Design review of an antibody Fv against a Catellatospora HTH gntR-type domain-containing protein

Target sequence: MPISPPYAANIIADIRRQIAAGELKSGDQLPSLPALREHYGCSLGSVRNALDRLKASGELTSHQGIGYFVP

Starting heavy and light chains, each numbered sequentially: VH: QVQLVQSGAEVKKPGSSVKVSCKASGYTSTNYDIHWVRQAPGQGLEWIGWIVLKSGLKEYNEKFKGKATITADESTNTAYMELSSLRSEDTAVYYCARATWDGRLEYWGQGTLVTVSS VL: DIQMTQSPSTLSASVGDRVTITCRSSQSLTDSDGINYLEWYQQKPGKAPKLLIYKGSSLQSGVPARFSGSGSGTEFTLTISSLQPDDFATYYCFQSQFKGETFGQGTKVEVK

In silico complex, binder last:
Amino acid sequence: MPISPPYAANIIADIRRQIAAGELKSGDQLPSLPALREHYGCSLGSVRNALDRLKASGELTSHQGIGYFVP
Amino acid sequence: QVQLVQSGAEVKKPGSSVKVSCKASGYTSTNYDIHWVRQAPGQGLEWIGWIVLKSGLKEYNEKFKGKATITADESTNTAYMELSSLRSEDTAVYYCARATWDGRLEYWGQGTLVTVSS
Amino acid sequence: DIQMTQSPSTLSASVGDRVTITCRSSQSLTDSDGINYLEWYQQKPGKAPKLLIYKGSSLQSGVPARFSGSGSGTEFTLTISSLQPDDFATYYCFQSQFKGETFGQGTKVEVK
């Protein structure tokens, strides 16, 4: 049986698209994890995993207790 | 400090509607989720739904679709919940709560008692 | 739909007792990095709930150290190491991992 693609990869690709398109701009705060969960139709953990990968690549920053931001 | 102040208690007749407000004060941005939670007398907490103040994106507990309508006014940092076609079973304390970015219900309003009686 | 079941529903205890409350979920609340999307709330009569524990085991600011949370997957525990008079209350677990946020039915801790 095929394994469903990871939600994190789809979320990463979509956030990259939004940044490239100017829909997410430098200094913007991303929506909350529950809001992104609703938007992408997945678990909260899948959203957090995607955002953490974008943080590791330098495409997002985070501020502890506040959320994720576009640098 | 963030505070959530809800509108006052309501006594309503069956078949009417009620609109409860929840105003956030203190330092806030509008990029927060406000949750609505009810508690019938002697019962546990029951999640109704949430709304993002900034975008209006929302989610409902399926049980409350058609009963509750959640809205927001970003300009006043206020969320609203309207209950329609009130019945005696809708008698409860209704709380709003402000979620952190990761979904924790960190700040709670004082609760609004809605009493439905003839 | 996620089901959240607490046990016991009611427990009688004395000041100084160690109190343990269990919460079980119908699906795992743990992500691939081991993060638990499970919270504990305390509620006293006539008052709004108050957040105690988030991520299964992290203590919210201002909550006394006698409260602790543990567990993963589908089973989580709230422990009060030495019950104080202020701790007689009802406790709720809460999940936000999945769409359709859900409270457990509550555990009332009352004076023995």

All structures and outcomes described here were computed predictions, and none was measured in an experiment.

Light Q97T sent predicted binding sharply down from the parent sequence. In CDR-L3, Q97 had rested against target S43, shared a backbone hydrogen bond with L44, and made further hydrogen bonds to the backbone of L44 and G45. The mutant could not be placed reliably. Threonine, short and branched, probably could not reach those backbone groups.

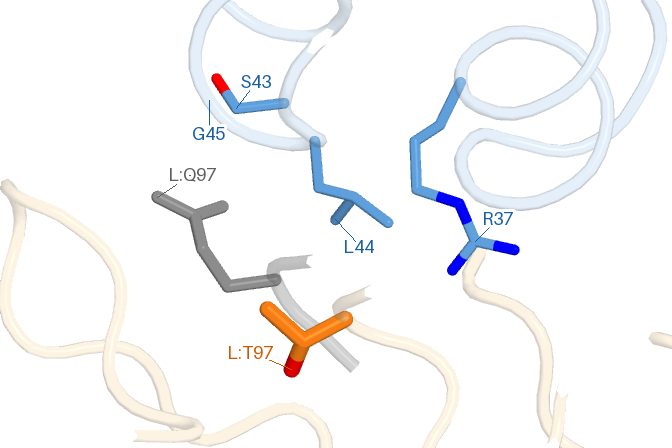
Light Q97T near target R37, S43, L44 and G45, with the old side chain gray, the new one orange and target residues blue. In every panel, a dashed line is a polar contact in that particular model; some don't hold up in repeat predictions, and the text doesn't count them.

My read on light Q97F was a large loss in predicted affinity. The binding geometry was again uncertain. Phenylalanine had length but no polar group, which suggested that bulk alone could not satisfy the backbone of target L44 and G45.

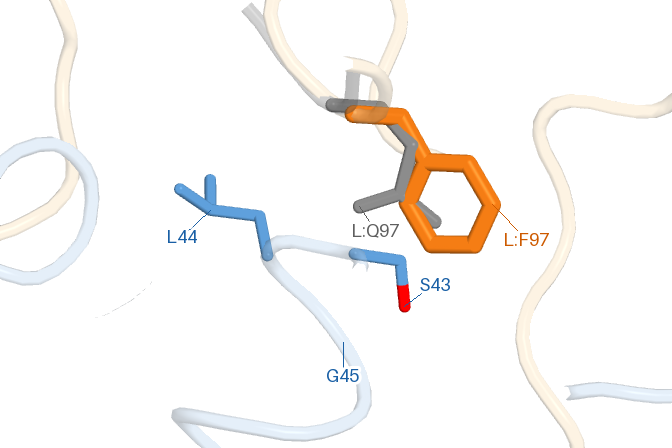
Light Q97F beside target S43, L44 and G45.

The heavy R104G mutant also gave a large drop in predicted affinity. This CDR-H3 arginine had no lasting contact with the target, and the mutant had no dependable pose, so contacts did not explain the result. Glycine may have left the loop too flexible.

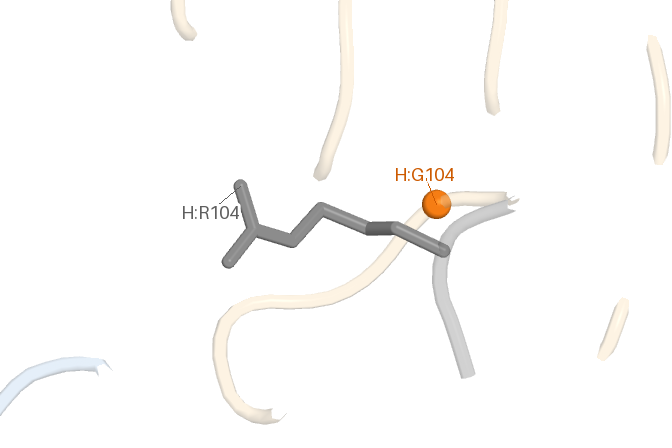
Heavy R104G laid onto the parent's pose, with no target residue close enough to draw.

The computed verdict on light E101Y was detrimental. This CDR-L3 glutamate had formed a salt bridge with target R37, and the mutant's placement was unresolved. A neutral ring was presumably a poor replacement for the arginine's charge partner.

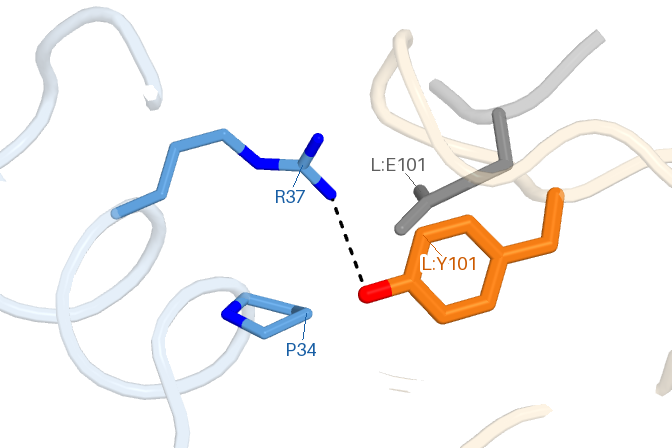
Light E101Y with target P34 and R37.

Engineered into the parent sequence, heavy W101E loosened predicted binding. The CDR-H3 tryptophan had lain against target L33 and G65 through Y68, with a backbone hydrogen bond to L33. No trustworthy pose emerged for the mutant. Burying a charge against this largely nonpolar patch was probably costly.

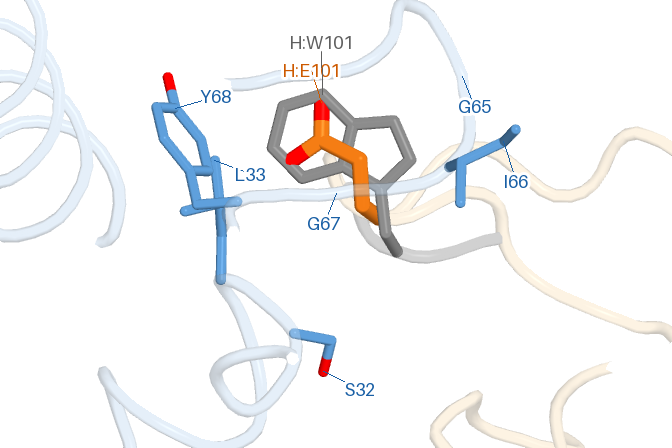
Heavy W101E with target S32, L33 and G65 through Y68.

Heavy E59Y together with light S96H raised predicted binding over the parent. In CDR-H2, E59 had bridged to target R37 but sat near the like charge of target E38; tyrosine gave up the bridge and leaned against E38. In CDR-L3, histidine kept serine's backbone hydrogen bond to target R37. Relief of repulsion was a plausible cause, though neither substitution could be credited alone. Both entered the parent sequence.

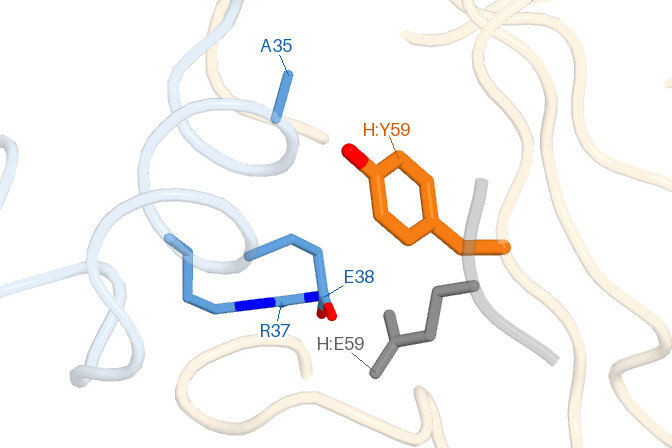
Heavy E59Y with target A35, R37 and E38.

I read light D31S as a loss in predicted affinity. In this parent, the CDR-L1 aspartate sat against target G45, which serine only grazed. Hydrogen bonds also vanished from light S32 to target N49, light Y37 to target R48, and light Q97 to the target L44 backbone. The aspartate seemed to hold its neighbors in position.

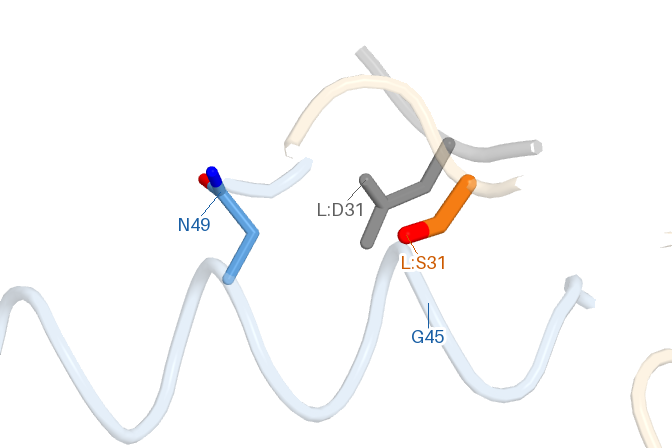
Light D31S near target G45 and N49.

The light F98L mutant lost predicted affinity. The CDR-L3 phenylalanine had covered target S43, whereas leucine made only glancing contact with S43 and R37, and the bond from light S32 to target N49 disappeared. The broader ring probably filled this space better.

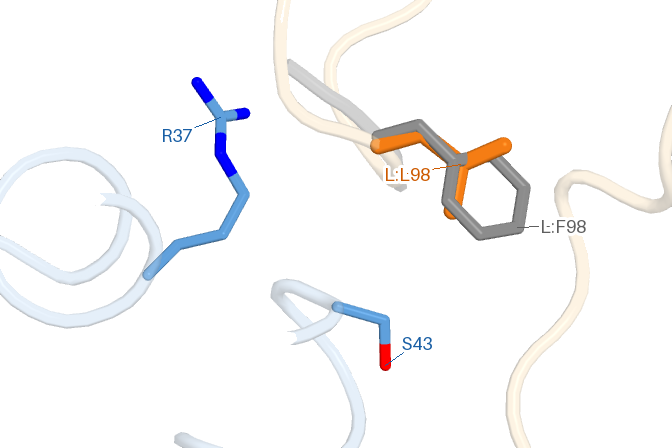
Light F98L beside target R37 and S43.

Heavy Y59E combined with light I35Y was predicted to be detrimental. Glutamate regained its salt bridge to target R37, along with its unfavorable closeness to E38. In CDR-L1, the new tyrosine met target R48, where isoleucine had made no stable contact. Elsewhere, light K99 gained a salt bridge to target E38, but light D33 neared the like charge of target D52, and light S32 and Q97 lost contacts with target N49 and S43, respectively. Either substitution could have been responsible.

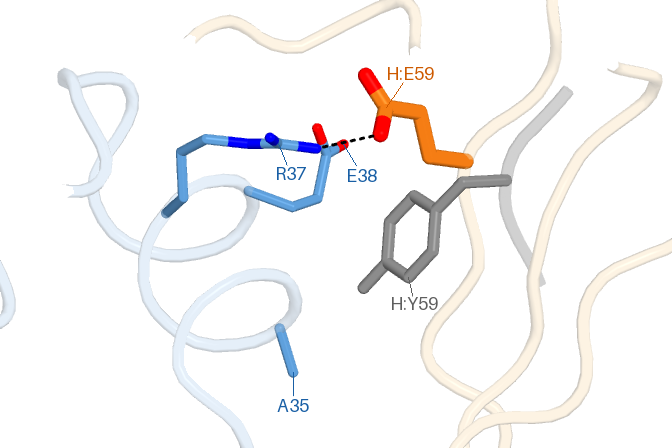
Heavy Y59E with target A35, R37 and E38.

Introduced into the parent sequence, light D33S preserved predicted binding and was not carried forward. This CDR-L1 aspartate had bridged to target R48 in the starting design, but by now only brushed N49. Serine brushed both, so there was apparently little to lose.

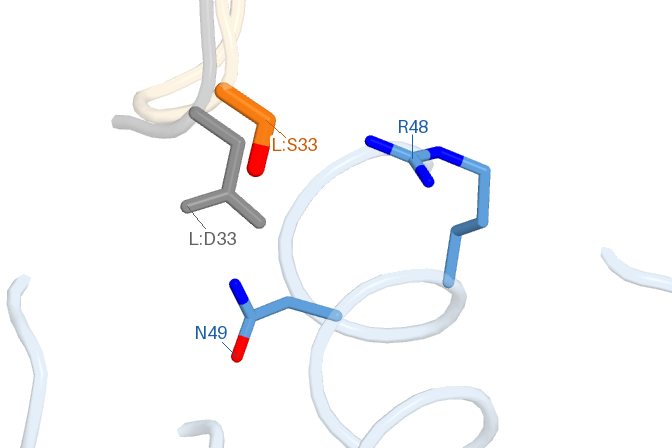
Light D33S near target R48 and N49.

Light S32R with light D33I brought predicted binding down from the parent. Arginine traded serine's hydrogen bond to target N49 for contact with target P5, and isoleucine made no persistent contact. The lost bond was a likely contributor, but the two substitutions were not separated.

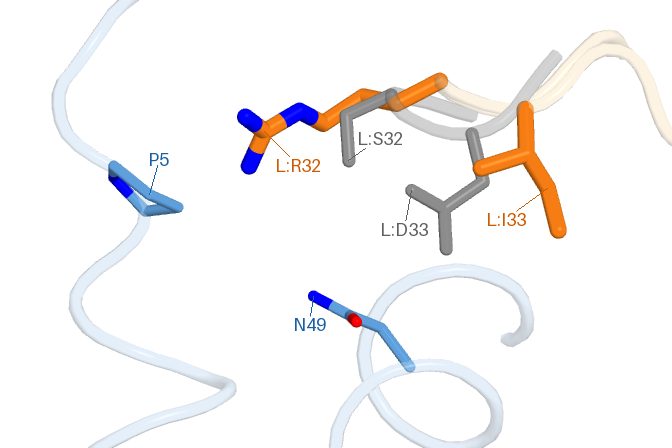
Light S32R and D33I with target P5 and N49.

My read on light G56A plus light Q97H was no real difference in predicted affinity, and the parent stayed. Light position 56, in CDR-L2, was off the interface in both forms. Histidine kept the contact with target S43, the backbone pairing with L44 and the hydrogen bond to G45, losing only the additional bond to L44. Unlike threonine or phenylalanine, it offered both reach and a hydrogen bond donor, which may explain the tolerance.

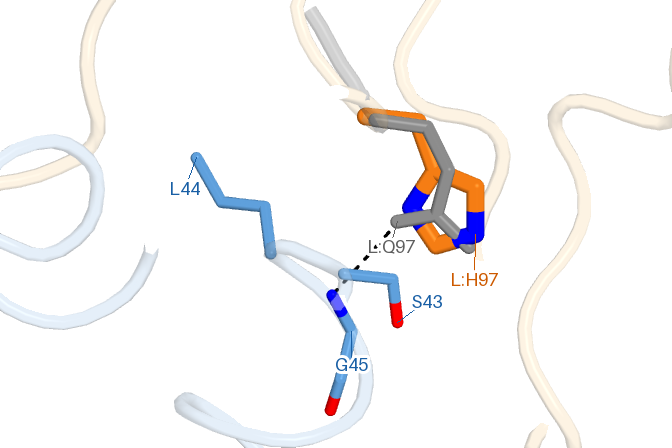
Light Q97H beside target S43, L44 and G45.

The light K55R mutant gained predicted affinity and became the parent sequence. Neither residue at this CDR-L2 position held a consistent contact with the target. The one change, light D33 approaching the like charge of target D52, looked unfavorable, so the contacts left the gain unexplained.

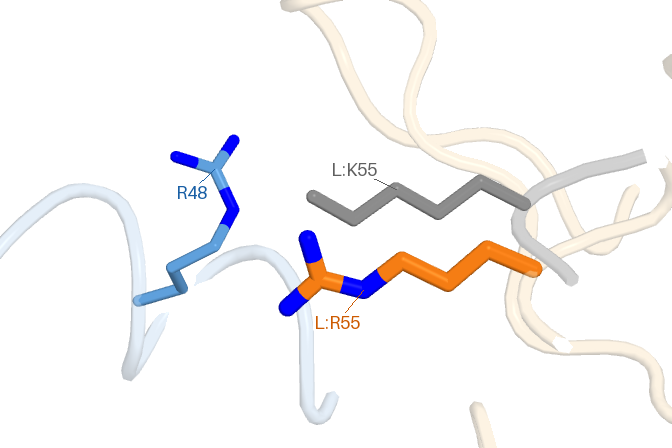
Light K55R near target R48.

The modelled verdict on heavy Y59R was detrimental. Arginine kept tyrosine's contact with target E38 and added a salt bridge to it, while heavy L57 gained contact with target A35 and E38, and light F98 a backbone hydrogen bond to target R37. These additions did not account for a loss. A neutral residue may simply have suited the oppositely charged target R37 and E38 better than either charge.

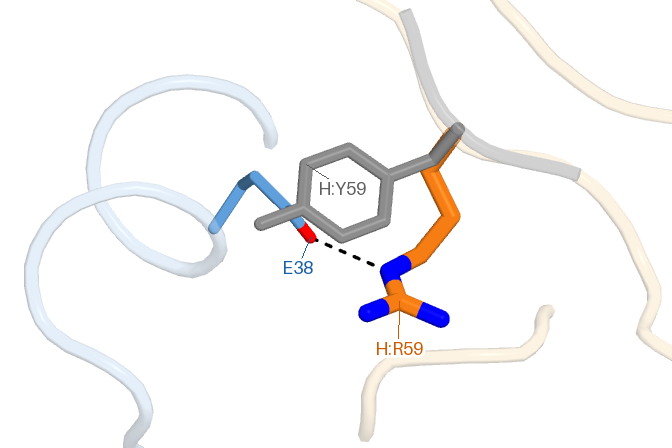
Heavy Y59R beside target E38.

Built into the parent sequence, heavy S29F tightened predicted binding and was carried forward. Neither serine nor phenylalanine engaged the target from this CDR-H1 position, but heavy V52 newly met target A35. The ring may have settled the neighboring loops, an indirect effect that the contacts could not confirm.

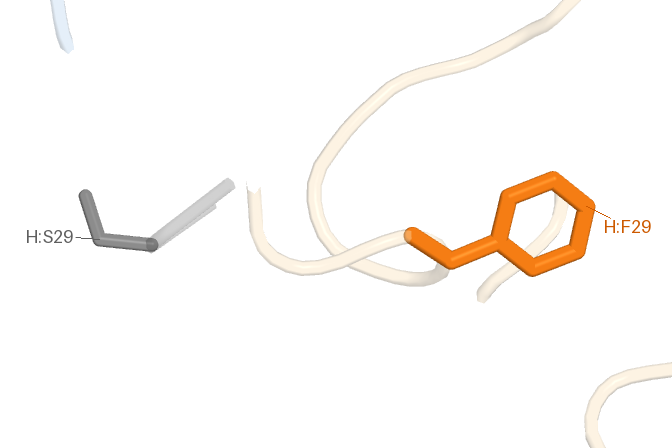
Heavy S29F, with the old binder laid onto the new pose and no target residue close enough to draw.

Heavy Y59F with light E101F lowered predicted binding against the parent. Heavy F59 still lay against target E38. Light F101 contacted target P34 and R37, shedding the repulsion from E38 but also the salt bridge to R37. New hydrogen bonds, from heavy K54 to target Q29 and from the light G100 backbone to target R37 and E38, did not compensate. Given light E101Y, I suspected the missing bridge, though the lost tyrosine hydroxyl could also have mattered.

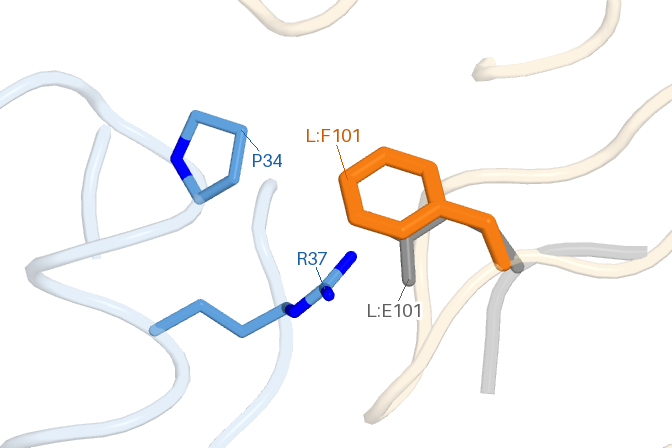
Light E101F with target P34 and R37.

I read heavy W101M as making no real difference to predicted affinity, and it was not adopted. Methionine kept the backbone hydrogen bond to target L33 and the contacts with I66, G67 and Y68, but no longer nestled against L33 or G65. Heavy W50 also lost touch with target E38. Set beside the glutamate result, this suggested that nonpolar character mattered more than the ring.

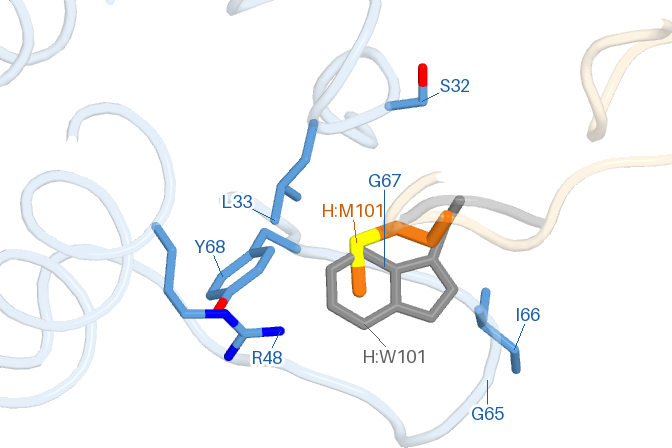
Heavy W101M with target S32, L33, R48 and G65 through Y68.

Light D31S, made in this later parent, again reduced predicted affinity. Serine scarcely reached target G45, and the hydrogen bonds from light Y37 to target R48 and from light Q97 to the target L44 backbone were lost once more. A new contact between light I35 and target R48 did not offset them, reinforcing the inference that aspartate organized this region.

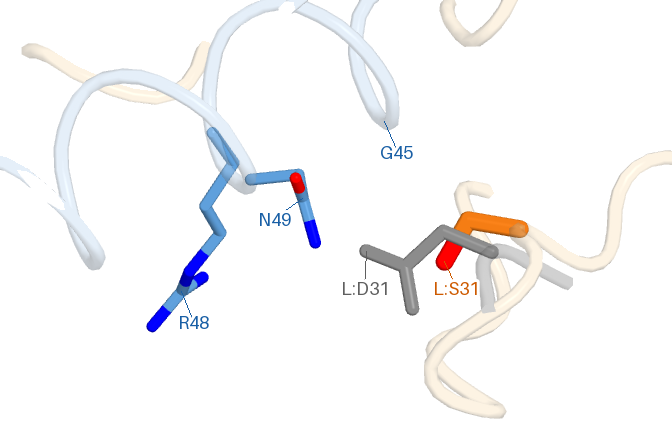
Light D31S near target G45, R48 and N49.

The best design carried heavy S29F and E59Y with light K55R and S96H. Its predicted binding was far better than that of the starting design, and its interface was modelled with confidence.

Final sequence: VH: QVQLVQSGAEVKKPGSSVKVSCKASGYTFTNYDIHWVRQAPGQGLEWIGWIVLKSGLKYYNEKFKGKATITADESTNTAYMELSSLRSEDTAVYYCARATWDGRLEYWGQGTLVTVSS VL: DIQMTQSPSTLSASVGDRVTITCRSSQSLTDSDGINYLEWYQQKPGKAPKLLIYRGSSLQSGVPARFSGSGSGTEFTLTISSLQPDDFATYYCFQHQFKGETFGQGTKVEVK

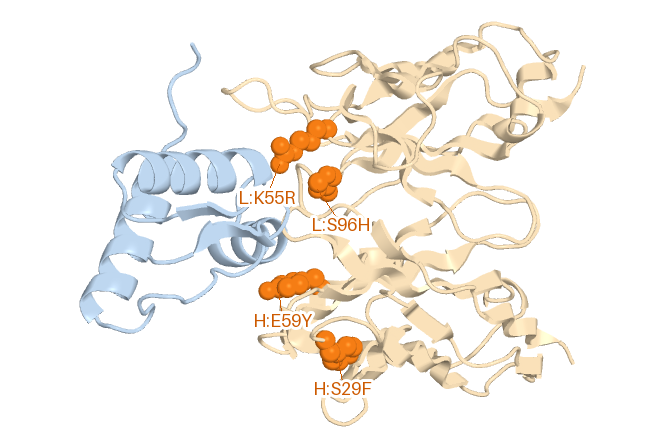
The final complex, with the target pale blue, the binder pale orange and side chains that differ from the start shown as orange spheres.

Against this target, the predictions favored a polar side chain at light 97 able to reach the backbone of target L44 and G45: glutamine, or histidine as tested alongside light G56A. Around it they favored light F98 against target S43, light D31 against G45, and hydrogen bonds from light Y37 and S32 to target R48 and N49. Target R37 was best served by glutamate at light 101, and target E38 by a neutral tyrosine at heavy 59, which arrived with light H96. The target patch of L33 and G65 through Y68 called for a large nonpolar residue at heavy 101, either tryptophan or methionine. Heavy F29 and light R55 were favored for reasons that remained unclear.

The predictions argued against threonine or phenylalanine at light 97, smaller residues at light 31 and 98, aromatic replacements for light E101, glutamate at heavy 101, arginine at heavy 59 and glycine at heavy 104. They also cautioned that an added contact, even a salt bridge, did not by itself mean a better design.